# Side-chain replacements in an antibody Fv against a Lightbulbvirus DUF5678 protein

The site on this DUF5678 domain-containing protein from Lightbulbvirus posed a problem of mixed chemistry. Lysines and acidic residues lay among valines and aromatic rings, mostly on strands and loops, so a binder had to cover nonpolar surface while leaving charges and backbone groups either paired or in water. All structures and outcomes described here were predicted by a model, and none was measured in an experiment.

Target sequence: MKVYLSRYSNKDTYIKGFPDKKEVVVSMGEAVKLAREKIAETRGTTTFVGFKIHDLDENLKHSLPSY

Starting Fv: VH: QVQLVQSGAEVKKPGASVKVSCKAFGYTFTDYLIHWVRQAPGQGLEWVGWIYPGSGDTNYAQKFQGRVTMTRDTSISTAYMELSRLRSDDTAVYYCARSRQVFQYFDIWGQGTMVTVSS VL: DIQMTQSPSSVSASVGDRVTIACRASESLVFSANWYQQRPGKAPQLLIYASDVLQSGVPSRFSGSGSGTDFTLTINSLQPEDFATYYCQQDYEYPLTFGGGTKLEIK

In silico complex, binder last:
Amino acid sequence: MKVYLSRYSNKDTYIKGFPDKKEVVVSMGEAVKLAREKIAETRGTTTFVGFKIHDLDENLKHSLPSY
Amino acid sequence: QVQLVQSGAEVKKPGASVKVSCKAFGYTFTDYLIHWVRQAPGQGLEWVGWIYPGSGDTNYAQKFQGRVTMTRDTSISTAYMELSRLRSDDTAVYYCARSRQVFQYFDIWGQGTMVTVSS
Amino acid sequence: DIQMTQSPSSVSASVGDRVTIACRASESLVFSANWYQQRPGKAPQLLIYASDVLQSGVPSRFSGSGSGTDFTLTINSLQPEDFATYYCQQDYEYPLTFGGGTKLEIK
Repeated sequence: MKVYLSRYSNKDTYIKGFPDKKEVVVSMGEAVKLAREKIAETRGTTTFVGFKIHDLDENLKHSLPSY
Repeated sequence: QVQLVQSGAEVKKPGASVKVSCKAFGYTFTDYLIHWVRQAPGQGLEWVGWIYPGSGDTNYAQKFQGRVTMTRDTSISTAYMELSRLRSDDTAVYYCARSRQVFQYFDIWGQGTMVTVSS
Repeated sequence: DIQMTQSPSSVSASVGDRVTIACRASESLVFSANWYQQRPGKAPQLLIYASDVLQSGVPSRFSGSGSGTDFTLTINSLQPEDFATYYCQQDYEYPLTFGGGTKLEIK
């Protein structure tokens, strides 16, 4: 089932829910995999990256990182 | 019925400013983004920016940064777009349109406001 | 900025025809493409979002498909009210951008 994956490059906009990039992905599993890969790329840096995953009705299903 | 109703046509000289209003009916005004999209005569659609009425947060296309201001009055469910230092290539129909906060497809549009800038 | 390129810019067709309109993005959108219909003198109206999801109240003769950079809108069995200009739009990243439009005219 398709889900929405949204990307946040700023902690404030992540909390407020204003993403800088948004995409529809074919499944929850693919969305989580992509989010974890992108977060891992920032390991050891001061760059923030966050992700939220919604269903097609905009119900929040997952947040990465989960503060 | 959900709808957006805009203010009437404006004729302006170069260098002036224009302020267009967009009144929301039939839904919770503070829950959705209001976008502004313009269309020059015979041309396509160009995104100007959005305001989130719930917080007043805005996001402007870089092309308009410094010339556009988006505001709202939640007591009358009305959004505003002000464009300053007008020039002839700002002549367009200006639409307001709503979207959800994350998924920014425009499910409701205002009727449009013609702004004509001529010397 | 993501450029959305529509083709054709115009098409002539008859009532009952099947028409396909293409939209190509300069970067992958995955499925983040939307379609609008604009009748002369009217505001645009949403037809399709997320590449292939039909908006409530839109006739089933409209369908969307595609992913990545290549998207299509298909209209099966054209009706007189379908003669309008069609726009694709991406909501993948800012600034939000539209295709140049495809004008569908009666033959």

Binder residues carry the prefix VH or VL, and unprefixed residues belong to the target. Numbering runs sequentially along each chain and follows no antibody scheme.

In the starting model, CDR-H2 faced Lys16 and Phe18, CDR-H3 reached from there to Tyr4, His54 and Glu58, and VL lay mainly along the strand containing Lys21 to Val24. Each mutant was built on and compared with the baseline, the best design up to that point.

## VH Trp50His

VH Trp50His, in CDR-H2, scored below the starting design and was dropped. The tryptophan had rested against Phe18, in a target loop. Histidine is smaller and more polar and may have covered that ring less well, but the mutant could not be placed reliably on the target.

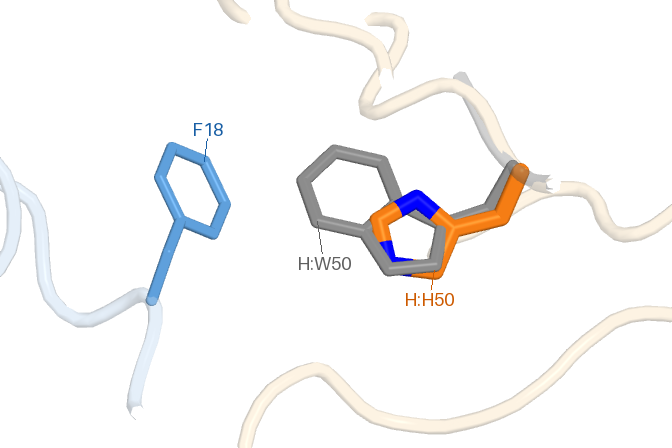
VH Trp50His overlaid on the baseline pose near Phe18, with the old side chain in gray, the new one in orange and the target in blue. Throughout, dashed lines are the polar contacts of just the one model drawn; a bond that most other predictions lack is treated as absent in the text.

## VH Gln101Leu

Predicted affinity decreased with VH Gln101Leu, in CDR-H3. The glutamine had hydrogen-bonded to the backbone of Lys16 and Gly17 while lying against Gly17 and Phe18. The mutant's binding mode was uncertain, but a leucine side chain cannot form those bonds, a plausible reason for the loss. Glutamine stayed.

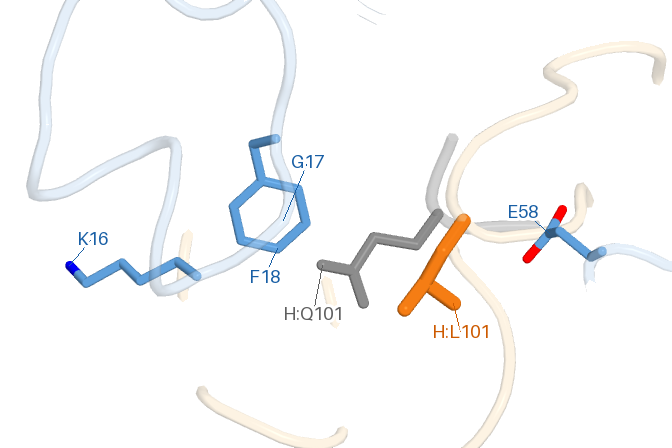
VH Gln101Leu with Lys16, Gly17, Phe18 and Glu58.

## VH Gln101His

The replacement VH Gln101His was predicted to be deleterious and was not kept. No dependable pose emerged. Histidine can form hydrogen bonds, so polarity alone seemed insufficient: reaching the backbone of Lys16 and Gly17 may require glutamine's flexible chain and terminal amide.

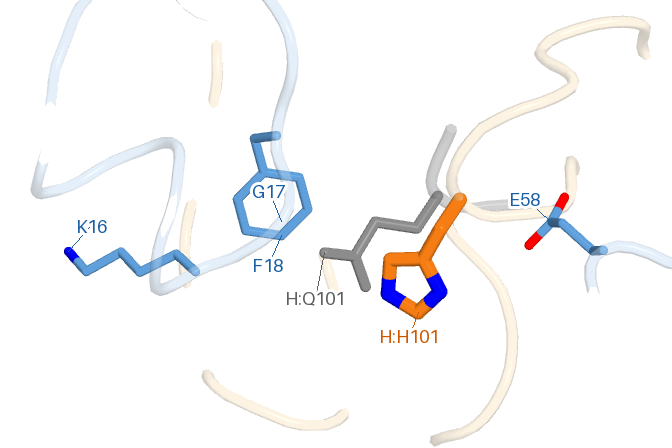
VH Gln101His beside Lys16, Gly17, Phe18 and Glu58.

## VH Gln101Ile and VL Phe31Tyr

Together, VH Gln101Ile and VL Phe31Tyr scored below the baseline, which stood. Isoleucine removed the same amide, while tyrosine added a hydroxyl to a CDR-L1 ring that had touched Val24 and Val26. The modelled complex was too uncertain to interpret. Losing glutamine could have been enough, but neither replacement was tested alone.

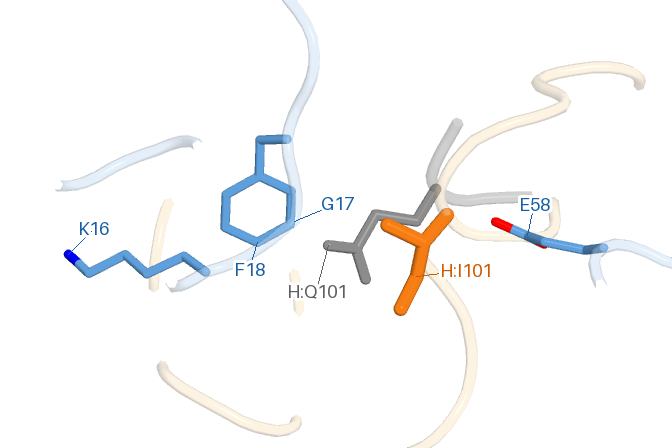
VH Gln101Ile near Lys16, Gly17, Phe18 and Glu58.

## VH Gln104Trp

With VH Gln104Trp, predicted affinity increased greatly, and the mutant became the baseline. This CDR-H3 glutamine had only grazed Lys22, whereas tryptophan settled against both Pro19 and Lys22. The backbone of VL Ala50 also gained a hydrogen bond to Lys2. A proline ring and a lysine's methylene groups offer nonpolar surface, which the broad indole probably covered where glutamine fell short.

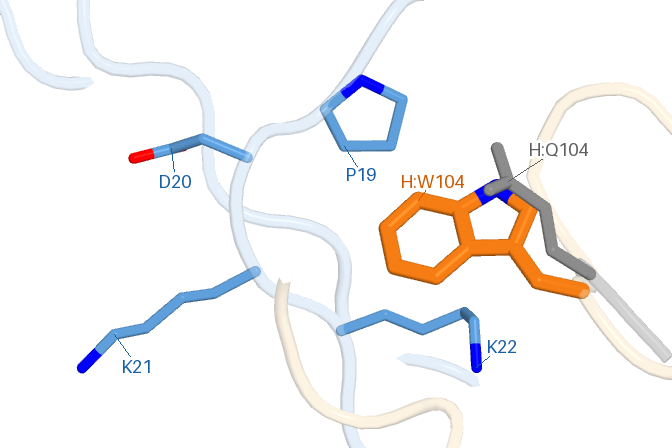
VH Gln104Trp with Pro19, Asp20, Lys21 and Lys22.

## VL Tyr92Lys

VL Tyr92Lys, in CDR-L3, was predicted to be neutral, and tyrosine was retained. The ring had contacted Lys21 and Glu23. Lysine gave up Lys21 but stayed against Glu23 and formed a salt bridge with it, perhaps an even trade. Both residues made the same backbone-to-backbone hydrogen bond with Lys22.

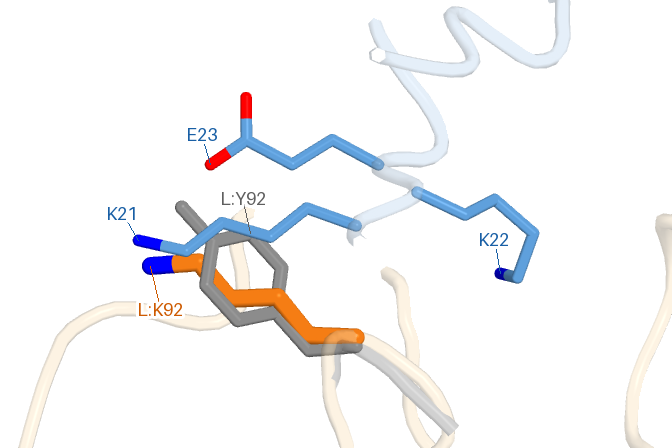
VL Tyr92Lys alongside Lys21, Lys22 and Glu23.

## VH Ser55Asn and VH Asp57Thr

The CDR-H2 pair VH Ser55Asn and VH Asp57Thr decreased predicted affinity and was discarded. Asparagine, like serine, only brushed Phe18. Threonine preserved aspartate's contact with that ring but lost the salt bridge to Lys16, on a target helix. The missing charge was the likelier cause, although the pair did not isolate it.

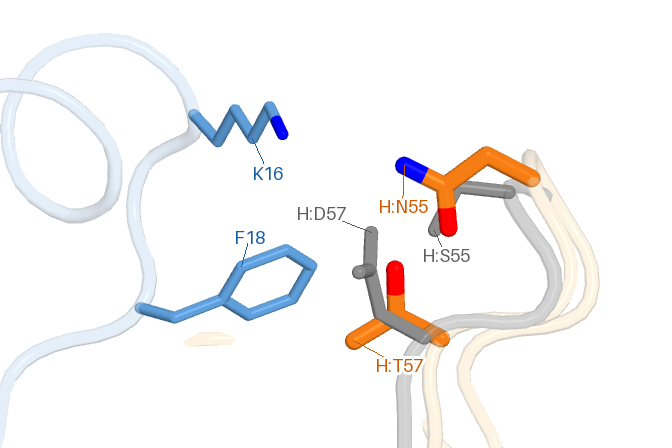
VH Asp57Thr and VH Ser55Asn with Lys16 and Phe18.

## VH Phe103Pro

VH Phe103Pro scored about level with the baseline and was not adopted. This CDR-H3 phenylalanine had lain against Tyr4, His54 and Glu58. Proline touched Tyr4, Lys22 and Glu58, and VH Gln101 no longer pressed against Gly17. An aromatic ring was apparently dispensable here.

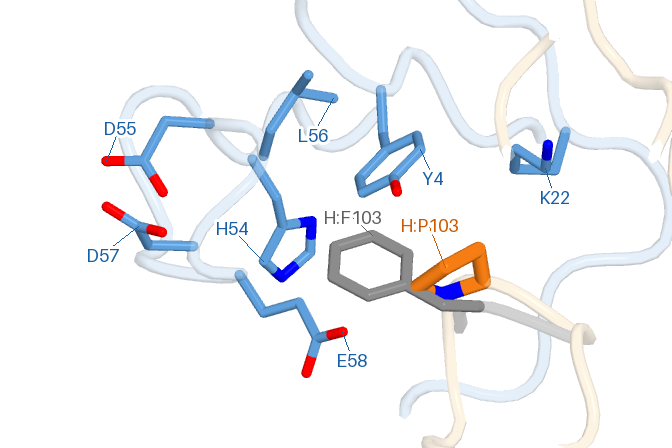
VH Phe103Pro among Tyr4, Lys22 and the stretch from His54 to Glu58.

## VH Trp104Gly

Predicted affinity decreased sharply with VH Trp104Gly, so tryptophan stayed. Glycine lost the contact with Pro19 and scarcely reached Lys22, while neighbouring VH Phe103 lost His54. Together with the glutamine comparison, this suggested a need for a large side chain. Glycine may also have loosened the loop.

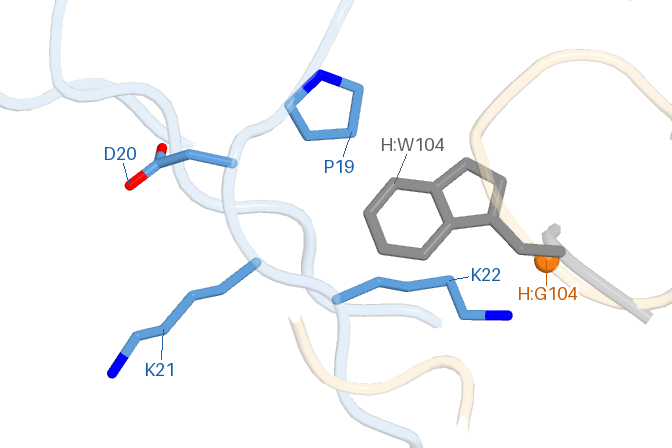
VH Trp104Gly beside Pro19, Asp20, Lys21 and Lys22.

## VH Phe103Ala and VL Glu93Lys

Combining VH Phe103Ala with VL Glu93Lys was predicted to be beneficial, and both entered the baseline. Alanine kept the Tyr4 contact, gave up His54 and met Glu58 through a hydrogen bond from its own backbone. VH Val102 gained contact with Tyr4 and a backbone hydrogen bond to Glu58, but left Pro19. VH Arg100 lost its salt bridge to Glu58, and VH Gln101 its packing against Gly17.

In CDR-L3, the new lysine still touched Lys21, without glutamate's salt bridge. A smaller side chain may have let CDR-H3 settle more favourably, but the mixed contacts gave no clear explanation, and neither replacement could be credited alone.

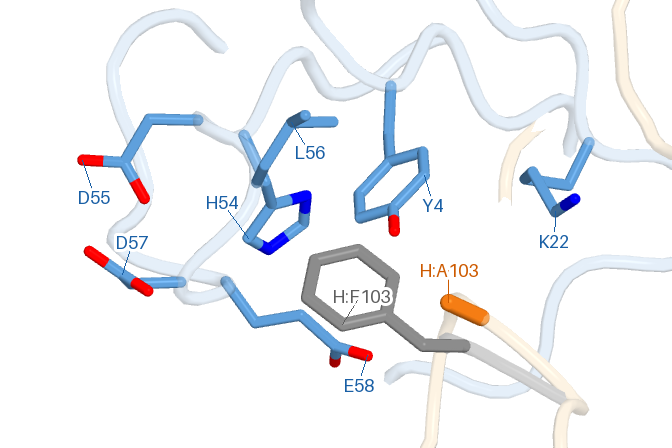
VH Phe103Ala with Tyr4, Lys22 and the stretch from His54 to Glu58.

## VL Asp91Ser

VL Asp91Ser scored far below the baseline and was rejected. In that baseline, the CDR-L3 aspartate held Lys22 through a backbone hydrogen bond and a salt bridge. Serine kept the former and replaced the latter with an ordinary hydrogen bond.

Elsewhere, VH Val102 lost a backbone hydrogen bond to Glu58, and several gains, including the restored salt bridge between VH Arg100 and Glu58, did not compensate. Lys22, surrounded by binder residues, probably needed a negative partner.

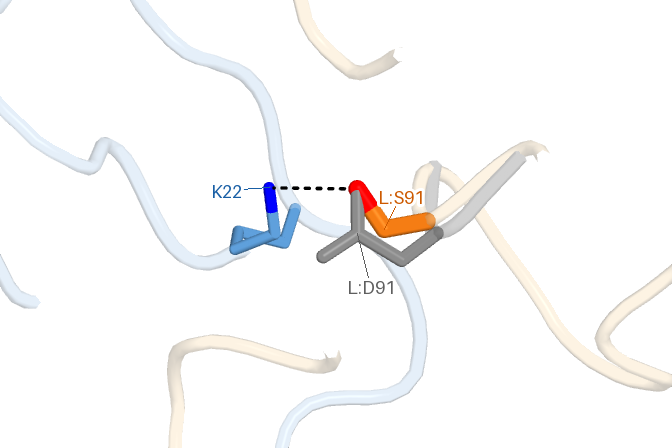
VL Asp91Ser next to Lys22.

## VH Gln101His on the updated baseline

In this background, VH Gln101His decreased predicted affinity and was again left out. This time the pose was interpretable: histidine stayed against Phe18 but lost the hydrogen bonds to the backbone of Lys16 and Gly17. VH Arg100 regained its salt bridge with Glu58, which did not make up the difference. The result supported the inference that glutamine's amide mattered.

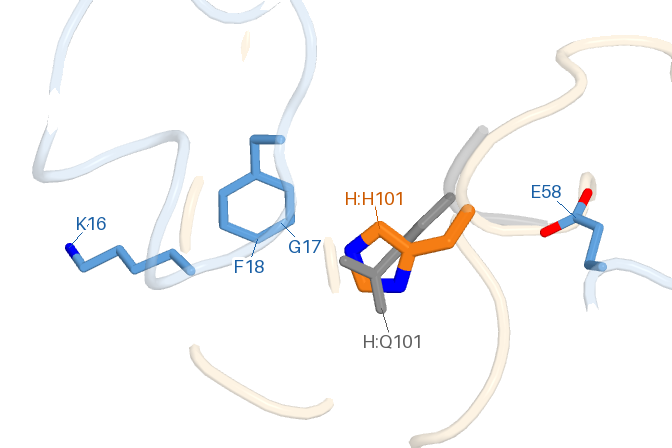
VH Gln101His shown with Lys16, Gly17, Phe18 and Glu58.

## VH Ala103Leu and VL Ala50Tyr

The mutant carrying VH Ala103Leu and VL Ala50Tyr scored far below the baseline, and both alanines remained. Leucine touched Tyr4 and Glu58 but lacked alanine's backbone hydrogen bond to Glu58. In CDR-L2, tyrosine kept the Val24 contact and reached Tyr4 and Leu56, but the backbone hydrogen bond to Lys2 disappeared.

VH Val102 regained Pro19, while VL Ser32 lost its bond to the Lys22 backbone. The added bulk may have displaced polar contacts, with each replacement's share unknown.

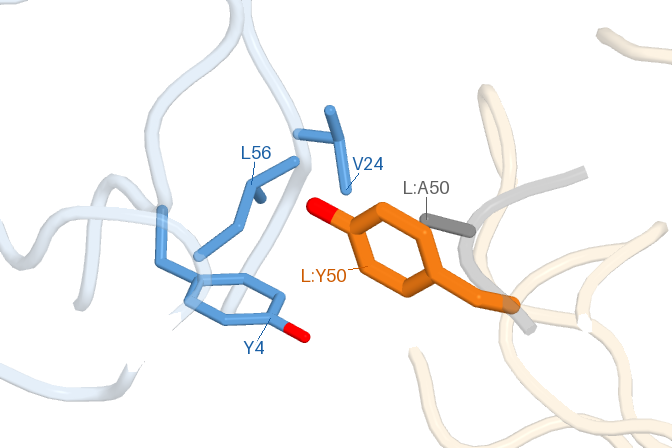
VL Ala50Tyr among Tyr4, Val24 and Leu56.

## VH Ser55Asp and VH Ala103Leu

Pairing VH Ser55Asp with VH Ala103Leu was predicted to be strongly deleterious, and neither was kept. The serine had made only glancing contact with Phe18, whereas the alanine had engaged Tyr4 and Glu58. No trustworthy pose showed what replaced these contacts. Its presence in two large losses made leucine suspect, though the added negative charge could also have contributed.

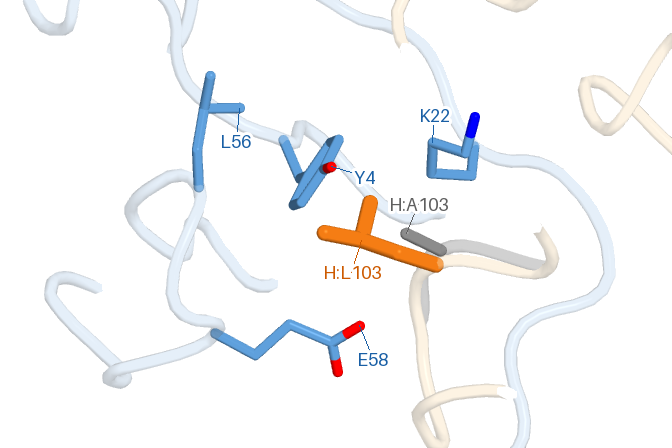
VH Ala103Leu overlaid on the baseline pose, with Tyr4, Lys22, Leu56 and Glu58.

## VL Phe31Arg

VL Phe31Arg increased predicted affinity by a wide margin and joined the baseline. Phenylalanine had contacted Lys2, Val24 and Val26. Arginine kept only Val24, but also hydrogen-bonded to its backbone. Adjacent VL Val30 gained a backbone-to-backbone bond with Val24, while VL Ala50 lost its bond to Lys2.

Despite its valine side chains, this strand offered polar backbone groups, and satisfying them was apparently worth more than the ring's nonpolar coverage.

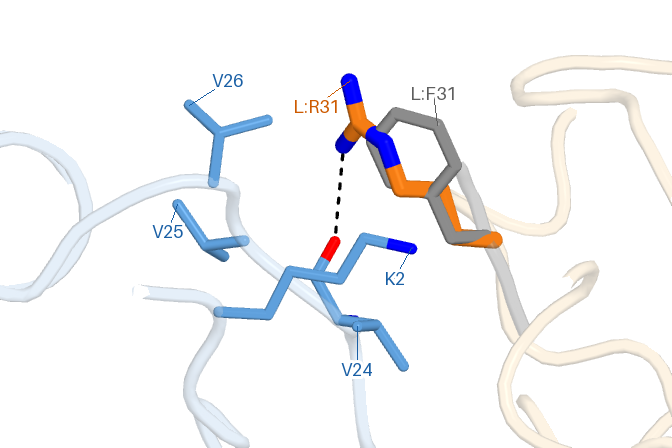
VL Phe31Arg with Lys2, Val24, Val25 and Val26.

## VL Ser32Leu

VL Ser32Leu, in CDR-L1, scored below the baseline, so serine was retained. It had hydrogen-bonded to both the backbone and the side chain of Lys22. Leucine instead lay against Lys22, Glu23 and Val24.

Nearby contacts shifted: VH Val102 and VL Tyr92 gained hydrogen bonds, but VH Trp104 lost contact with Lys21, VL Ala50 with Val24, and VL Tyr92 with Glu23. A small hydroxyl-bearing residue probably suited this polar spot better than a bulky hydrocarbon.

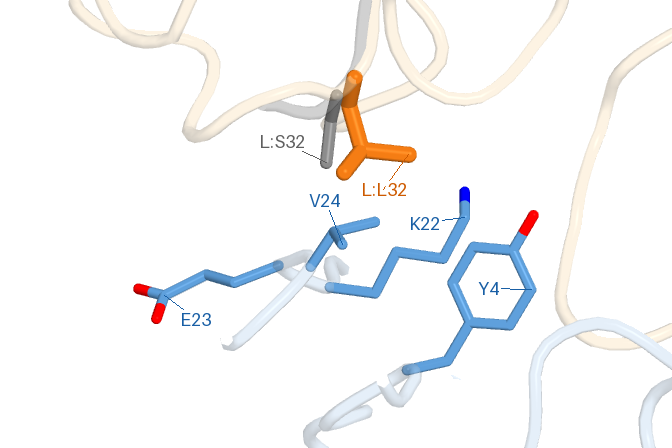
VL Ser32Leu near Tyr4, Lys22, Glu23 and Val24.

## The design with VH Phe103Ala, VH Gln104Trp, VL Phe31Arg and VL Glu93Lys

The best design overall carried these four replacements. It scored far above the starting Fv, and its interface was modelled with confidence.

Final Fv: VH: QVQLVQSGAEVKKPGASVKVSCKAFGYTFTDYLIHWVRQAPGQGLEWVGWIYPGSGDTNYAQKFQGRVTMTRDTSISTAYMELSRLRSDDTAVYYCARSRQVAWYFDIWGQGTMVTVSS VL: DIQMTQSPSSVSASVGDRVTIACRASESLVRSANWYQQRPGKAPQLLIYASDVLQSGVPSRFSGSGSGTDFTLTINSLQPEDFATYYCQQDYKYPLTFGGGTKLEIK

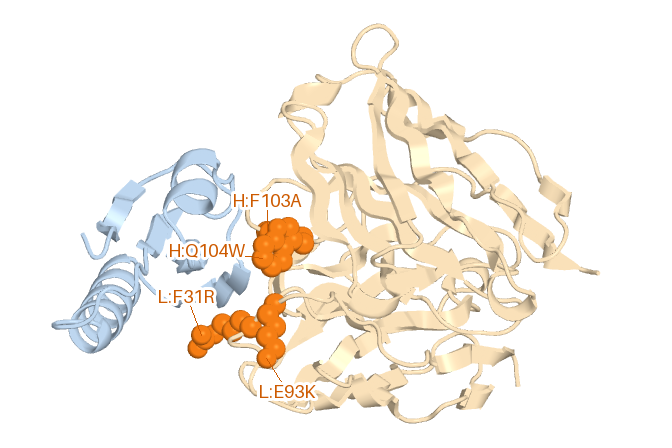
The final complex, with the target in pale blue, the binder in pale orange and side chains that differ from the start as orange spheres.

## What this target wants from a binder

The predictions favoured meeting both chemical sides of Lys22: a carboxylate at VL 91 and a small hydroxyl at VL 32 for its polar groups, and a large aromatic at VH 104 to cover it and Pro19. They also favoured hydrogen bonds to the target's backbone, from glutamine at VH 101 to Lys16 and Gly17, and from arginine at VL 31 to Val24.

Around Phe18, tryptophan was preferred to histidine at VH 50, and one paired mutant suggested keeping an acid at VH 57 for Lys16. VL 92 tolerated lysine with its backbone bond intact. VH 103 needed no aromatic ring, although alanine there was favoured only in a test that included VL Glu93Lys.

The predictions argued against shrinking VH 104, neutralising VL 91, replacing the amide at VH 101 or placing a bulky nonpolar residue at VL 32. Leucine at VH 103 and tyrosine at VL 50 also looked risky, on the weaker evidence of paired replacements.